Residue swaps in a nanobody against a Streptomyces AsnC family protein

The target, an AsnC family protein from Streptomyces: MSSNGGPDDSGEEGPHPELCDFCGAVIPGGTVEWLALVRDSSAIHAVDPRLNGKRMLVGCSREHLARLVEQYKCRPFVAAELWAGKIMRALQRHPEGISEEDLAAETGLSAEQVQRAVMWHNIEARRWLEQYGQNEDDGHDGSQ

The starting nanobody, numbered sequentially like the target: EVQLVESGGGLVQAGGSLRLSCVASGITISGRNMAWYRQPPGNERDWVATITEYGTIYADSVKGRFTVSRDNAKNTLYLQMNSLEPEDTATYYCWDRDDDIWGQGTLVTVSS

In silico complex, binder last:
Amino acid sequence: MSSNGGPDDSGEEGPHPELCDFCGAVIPGGTVEWLALVRDSSAIHAVDPRLNGKRMLVGCSREHLARLVEQYKCRPFVAAELWAGKIMRALQRHPEGISEEDLAAETGLSAEQVQRAVMWHNIEARRWLEQYGQNEDDGHDGSQ
Amino acid sequence: EVQLVESGGGLVQAGGSLRLSCVASGITISGRNMAWYRQPPGNERDWVATITEYGTIYADSVKGRFTVSRDNAKNTLYLQMNSLEPEDTATYYCWDRDDDIWGQGTLVTVSS
Repeated sequence: MSSNGGPDDSGEEGPHPELCDFCGAVIPGGTVEWLALVRDSSAIHAVDPRLNGKRMLVGCSREHLARLVEQYKCRPFVAAELWAGKIMRALQRHPEGISEEDLAAETGLSAEQVQRAVMWHNIEARRWLEQYGQNEDDGHDGSQ
Repeated sequence: EVQLVESGGGLVQAGGSLRLSCVASGITISGRNMAWYRQPPGNERDWVATITEYGTIYADSVKGRFTVSRDNAKNTLYLQMNSLEPEDTATYYCWDRDDDIWGQGTLVTVSS
């Protein structure tokens, strides 16, 4: 016996609780929340590519949202970081490899942008290695 | 000292196949950005393919015919070349983009 018309589960759920991105407080579902869309070169959207390079901020108050927006305005936007994220996502979808022409079409990047993005990725990998070599488990944070 | 040594070049008929090897020493190739280039006689070096941690990007002229792979246990990068054409005749070079190190090259000649 199946009651397919379960009265309290319609598949389009009501608002779920969110966390304030500034203070971490729970924003109860169904209450007013403060939203802003800001530029963020590290953000790659899984479904809608028009949102690549953008981040949705959630605040529990107008003041907390304003503080978040100001924080993001102070962060540098690095075009090569965004390009690298687009390429990485595309390469994951093509385990057999992809031509430069097809990669450009899929990501919307020029050949020059692709080359710069690959270089950005190499630099970040080297910075990680340098940090590990310099931060050998001895600092004020105690346990790393 | 970092060294890259290519091998596997030779004479092959058009339509044939050949596999090139690039053996690395002094570095571990796993996860590194590496590439294959080729220099046709009397011409500049042309990019062939780049392999990254996340995947491989091919020049349009070789996509579907050439495949790059690596064997981390042997510290070796491979270039499998299928459906070879006379225009593929060149000296093939392995390049470690991260350290800007080139191999000495291996000659591939494709006869008609």

Every structure and outcome here came from computation, and none reflects a measured affinity.

1. The swap N33→H, in CDR1, ranked lower than the starting design. The asparagine had rested against target N122 and formed a hydrogen bond with it. Histidine may have been unable to reproduce that pairing, but the model could not place the variant reliably, so there were no new contacts to inspect. The starting design remained the template.

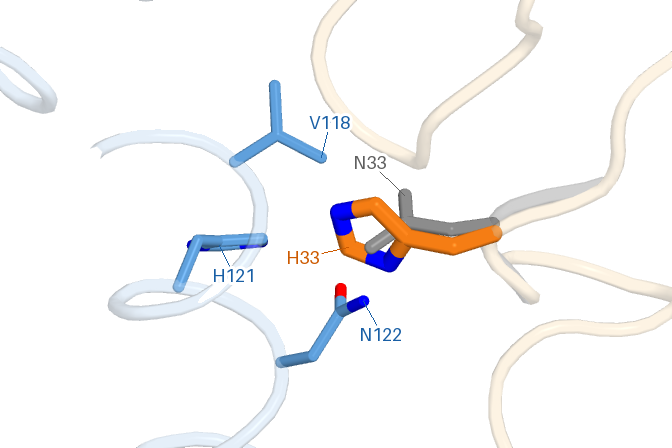
N33→H is overlaid on the template's pose near target V118, H121 and N122, with the old side chain gray, the new one orange and target residues blue. Here and below, any dashes link polar atoms that lie close in one sampled model; the text follows the consensus of the predictions, so the two can differ.

2. With Y54→F in CDR2, predicted binding was essentially unchanged. Phenylalanine kept the tyrosine's contacts with target M88 and L91 and also reached H121. The two side chains differ only by a hydroxyl, which apparently contributed little against this nonpolar patch. The template kept its tyrosine.

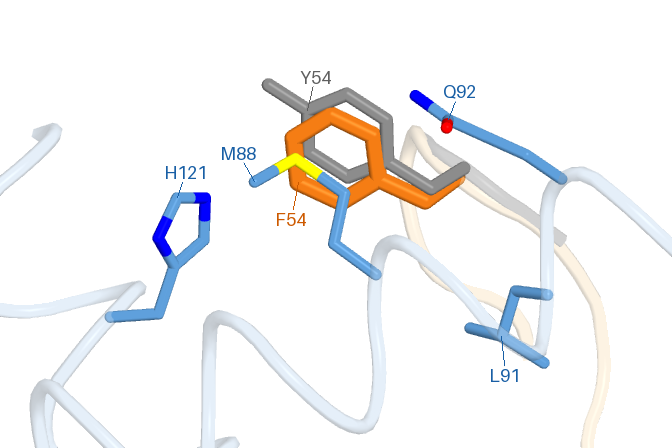
Y54→F is shown with target M88, L91, Q92 and H121.

3. R97→G, in CDR3, outperformed the template in silico. The arginine had only grazed target M119, N122 and R126, and glycine made no lasting contact. Elsewhere, binder N33 gained contact with target H121, while binder D60 came near the similarly charged target E100. Removing a long, positive side chain near R126 may have let the loop settle more easily, although the contacts did not establish this. The variant became the template.

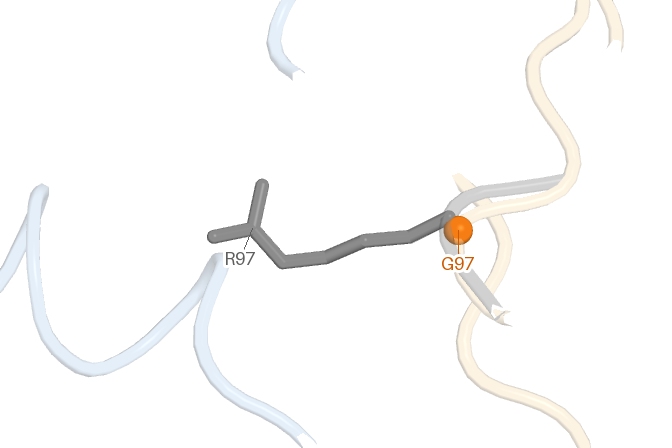
R97→G is shown with the old binder overlaid on the new pose and no target residue close enough to draw.

4. Next door, D98→Y made the nanobody more likely to bind, by the model. In the template, the aspartate did no more than brush target H121, whereas tyrosine lay against A125, R126 and L129. Binder N33 also traded its H121 contact for a hydrogen bond to N122. A larger, less polar side chain probably helped by covering surface that aspartate had left exposed. This swap was carried forward.

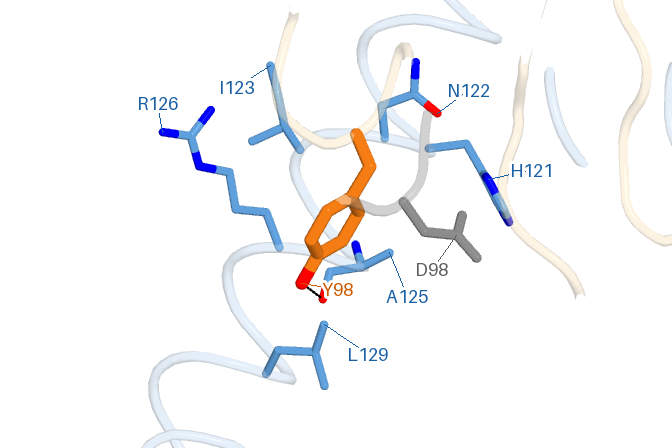
D98→Y is shown with target H121, N122, I123, A125, R126 and L129.

5. I57→E, in CDR2, was expected to reduce affinity sharply. Isoleucine had nestled against target L91 and L103, and the glutamate variant had no dependable modelled pose. Burying a carboxylate between leucines costs it its water without supplying a partner, which is the likely explanation. Isoleucine stayed.

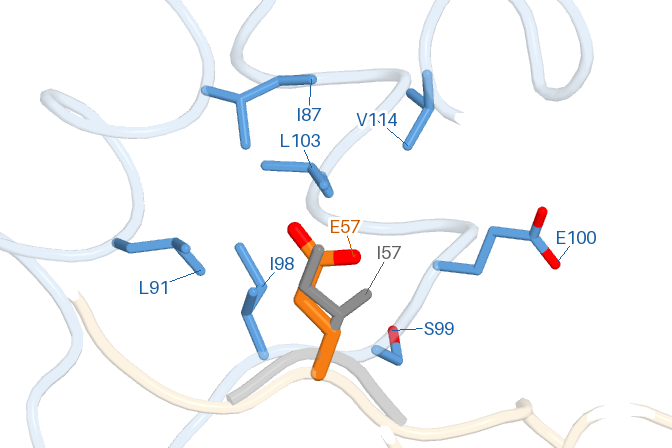
I57→E is overlaid on the template's pose, with target residues including I87, L91, I98, E100 and L103.

6. Predicted binding was much weaker with Y58→T, also in CDR2. Threonine preserved the backbone hydrogen bonds to target I98 and E100 but lost the tyrosine's contact with target G97. Farther away, binder N33 let go of N122, and binder Y98 of R126. New contacts, including a salt bridge from binder D100 to target R126, did not compensate. The tyrosine may have helped to position the whole binder, and the template retained it.

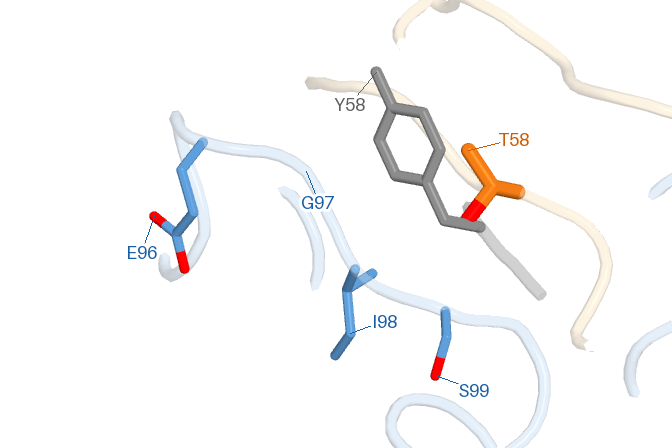
Y58→T is shown with target E96, G97, I98 and S99.

7. The CDR2 pair Y54→N/T56→V underperformed in silico. Asparagine touched target M88, L91 and Q92, as tyrosine had, and added a hydrogen bond to the M88 backbone. Valine maintained threonine's backbone bond to target I98. The contacts therefore did not explain the decline. A small amide may cover nonpolar surface less well than a ring, but neither swap could be blamed separately, and both were dropped.

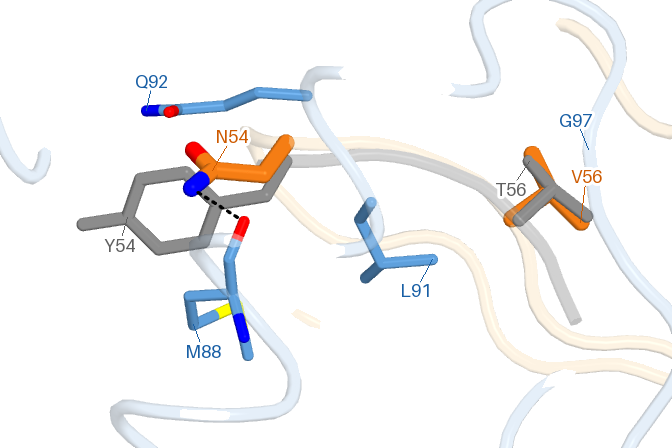
Y54→N/T56→V is shown with target M88, L91, Q92 and G97.

8. Back in CDR3, Y98→L ranked about level with the template. Leucine met the same target residues, A125, R126 and L129, and its backbone formed a hydrogen bond to R126. This suggested that the position benefited from hydrophobic bulk without requiring an aromatic ring. The template was left as it was.

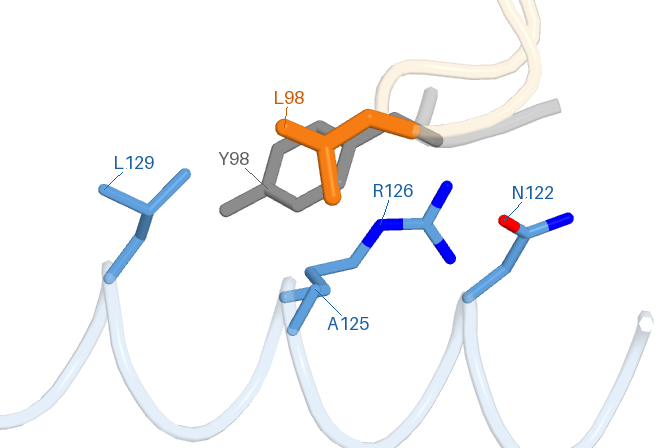
Y98→L is shown with target N122, A125, R126 and L129.

9. N33→W/A59→K, spanning CDR1 and CDR2, was expected to enhance affinity. Asparagine had formed hydrogen bonds with target H121 and N122. Tryptophan still bonded to H121, held N122 through its backbone, and spread across A84, I87, V118 and H121. Lysine just reached target E100, where alanine had made no consistent contact. Binder G31, R32 and T52 also gained contacts, with target H121, N122 and L91 respectively. An indole offers both a broad nonpolar face and a hydrogen-bond donor, a plausible match for this site, but this variant alone could not divide the credit. Both swaps entered the template.

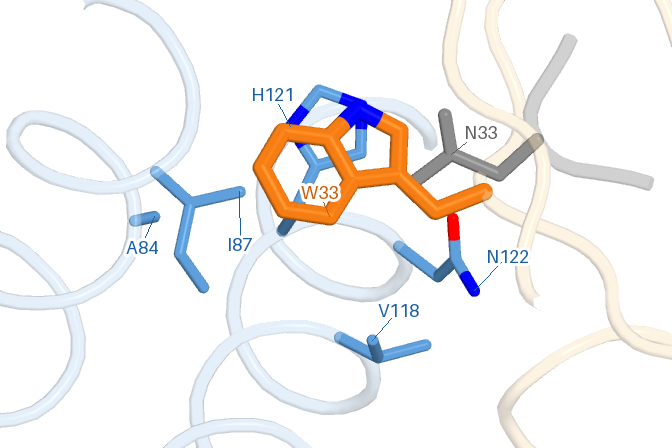
The N33→W swap is shown with target A84, I87, V118, H121 and N122.

10. T56→S, in CDR2, left the modelled likelihood of binding about the same. Both residues formed a hydrogen bond with target I98, backbone to backbone, so threonine's extra methyl group seemed to matter little. Serine was not adopted.

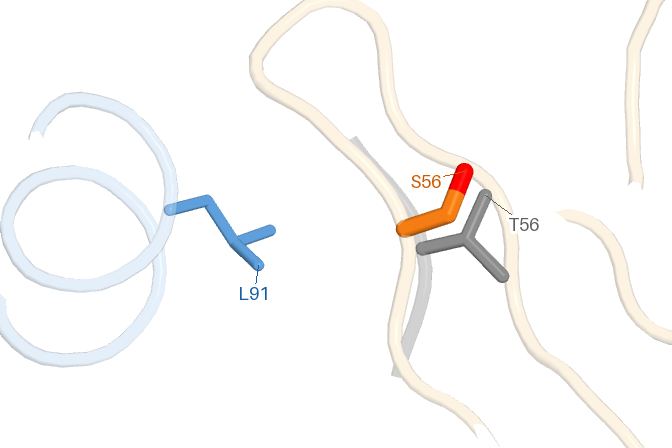
T56→S is shown with target L91.

11. W33→S/G97→R ranked far below the template. Serine only skimmed target H121 and N122, giving up the tryptophan's hydrogen bonds and its reach to A84, I87 and V118. Arginine found no stable partner and lacked the backbone bond to N122 that glycine made in this template. The contacts gained earlier by binder G31, R32 and T52 also disappeared. Either swap could have contributed, and neither was kept.

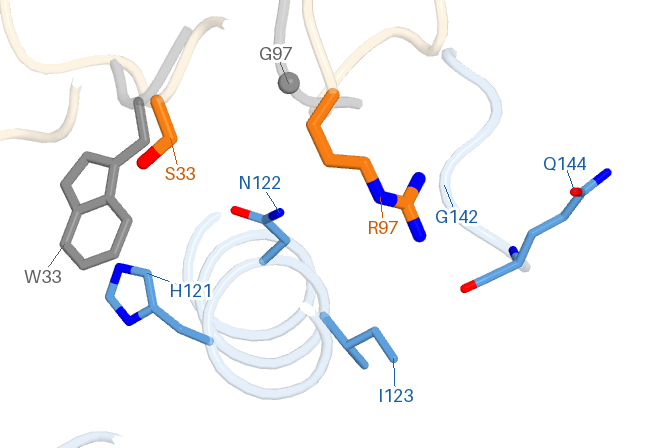
W33→S/G97→R is shown with the old binder overlaid on the new pose, near target residues including H121, N122 and I123.

12. With G55→F in CDR2, the nanobody was much less likely to bind, by the model. Glycine had scarcely met target L91, while phenylalanine pressed against L91, Q92 and P95, and binder W33 gained M88. However, the neighboring binder Y54 lost M88, L91 and Q92 altogether. The new ring appeared to displace the existing one, and the loop may also have needed glycine's backbone freedom. Glycine remained.

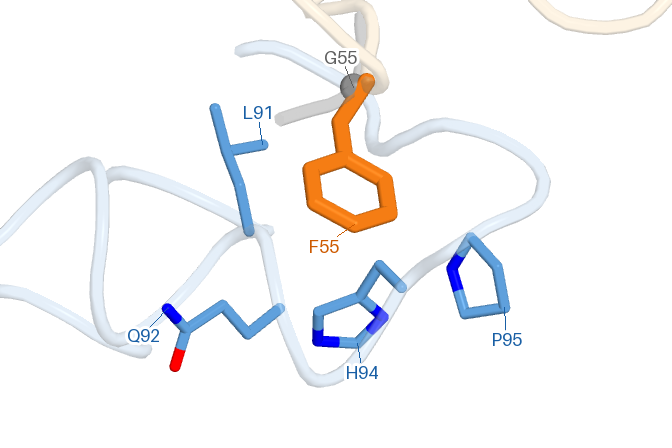
G55→F is shown with target L91, Q92, H94 and P95.

13. Y58→D weakened predicted binding. As with threonine, the backbone bonds to target I98 and E100 survived. The losses lay elsewhere, as binder I57 parted from target I98 and binder W95 from target V118. Two small replacements had now fallen short with the backbone pairing intact, suggesting a supporting role for the ring that its direct contacts did not reveal. Tyrosine was again retained.

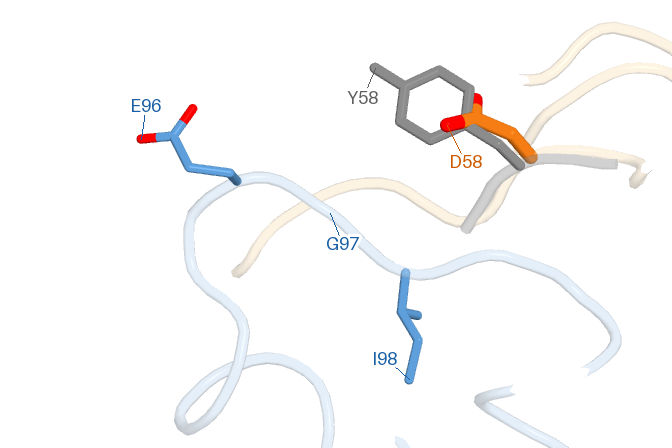
Y58→D is shown with target E96, G97 and I98.

14. The CDR1 pair I27→F/R32→A performed on a par with the template in silico. Position 27 stayed at the fringe of target R126 with either side chain. Alanine gave up most of the arginine's contact with target N122, but also removed a positive charge near R126. Those effects may have cancelled, or both may have been small. The template did not change.

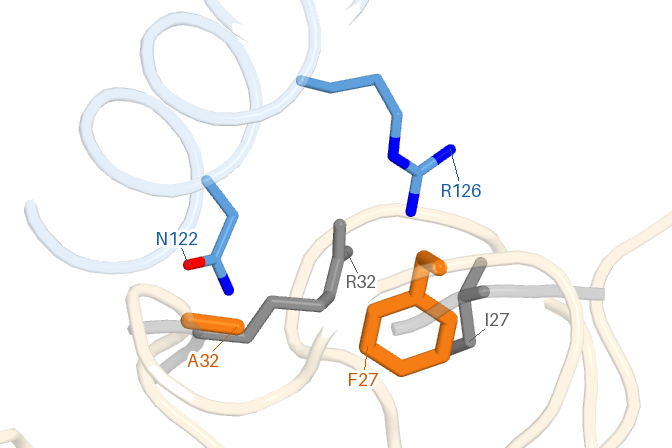
I27→F/R32→A is shown with target N122 and R126.

15. W33→R was expected to reduce affinity greatly. Of the tryptophan's partners on the target, arginine kept only H121, and both hydrogen bonds were gone. Binder G31, R32 and T52 lost their hold on H121, N122 and L91, and new contacts around CDR2 did not make up for it. Size alone was evidently insufficient, probably because a flexible, charged chain suits A84, I87 and V118 poorly. Tryptophan stayed.

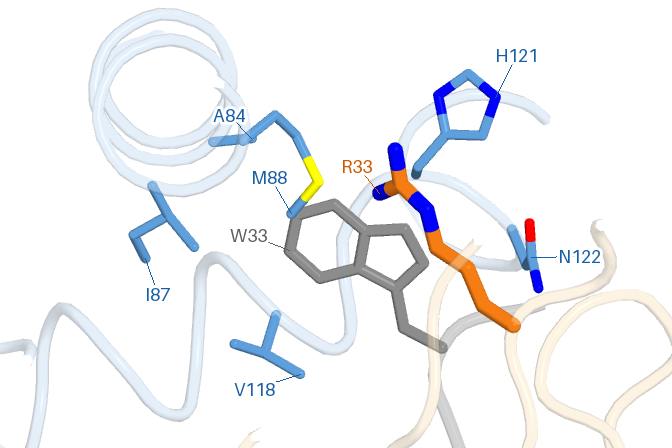
W33→R is shown with target A84, I87, M88, V118, H121 and N122.

16. The reversion W33→N ranked lower than the template. Asparagine touched target V118, H121 and N122, with hydrogen bonds to the V118 backbone and, through its own backbone, to N122. It fell short of A84 and I87, however, and binder G31, R32 and I57 each lost a contact. Because binder K59 was still present, this variant isolated a benefit from the tryptophan, plausibly its wider nonpolar coverage. The template kept W33.

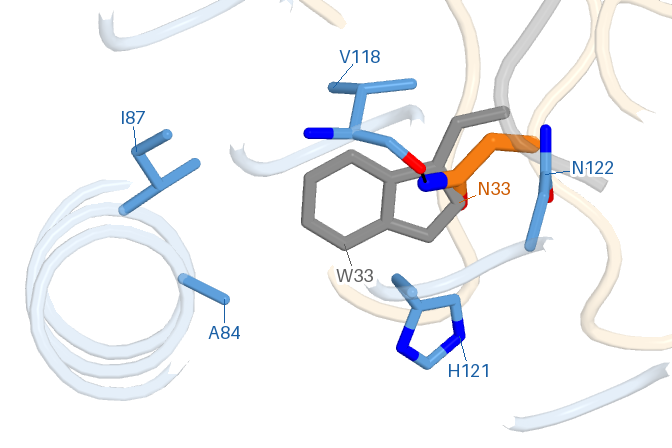
W33→N is shown with target A84, I87, V118, H121 and N122.

17. G31→S/E53→L, in CDR1 and CDR2, underperformed the template in silico. Serine lost the glycine's backbone bond to target H121 and only brushed H121, A125 and L129. Leucine, like glutamate before it, hardly reached H121. Binder W33 gained target M88, but Y54 lost L91, and W95 lost V118 and M119. The binder may have shifted slightly, though the cause could not be assigned to one swap. Both were discarded.

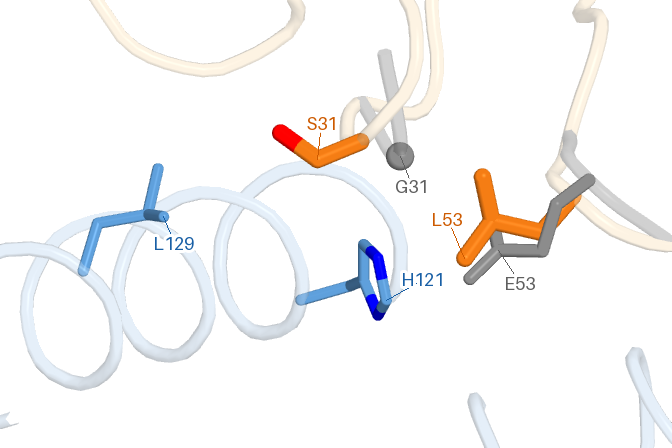
G31→S/E53→L is shown with target H121 and L129.

The best design was variant 9, carrying N33→W/A59→K/R97→G/D98→Y. It ranked far above the starting nanobody, although its predicted interface was only moderately confident.

Its sequence: EVQLVESGGGLVQAGGSLRLSCVASGITISGRWMAWYRQPPGNERDWVATITEYGTIYKDSVKGRFTVSRDNAKNTLYLQMNSLEPEDTATYYCWDGYDDIWGQGTLVTVSS

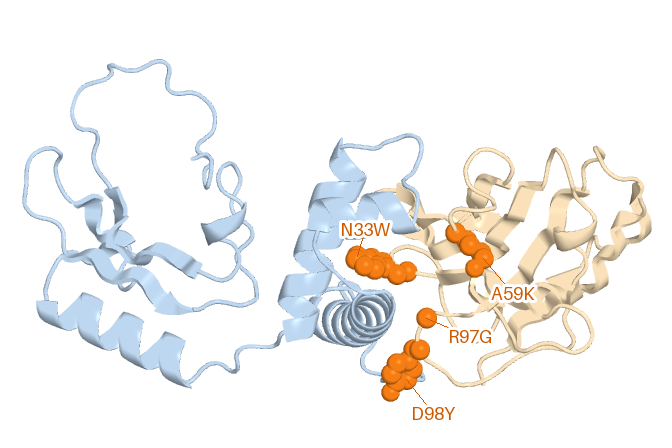
The whole final complex is shown with the target pale blue, the binder pale orange and the side chains that differ from the start as orange spheres.

Against this target, the predictions favored nonpolar coverage of the helices together with backbone pairing along the loop at target I98 to E100. At binder position 33, tryptophan did best, covering target A84, I87 and V118 while hydrogen bonding to H121 and N122. In CDR2, the preferred arrangement was an aromatic ring at 54 against target M88 and L91, glycine at 55, and hydrophobic isoleucine at 57 against L91 and L103. Binder positions 56 and 58 supplied the backbone pairing, with threonine or serine acceptable at 56 and tyrosine preferred at 58.

In CDR3, the predictions favored glycine at 97 and a sizeable hydrophobic residue at 98, either tyrosine or leucine, although Y98 touched target I123 in the final model instead of its earlier partners. Binder W95 covered target V118 and M119 but was never varied, and K59 was never shown to help on its own. The changes to avoid, by the model, were arginine, histidine or a small polar residue at 33, a bulky ring at 55, an acid at 57, a small side chain at 58, and arginine at 97.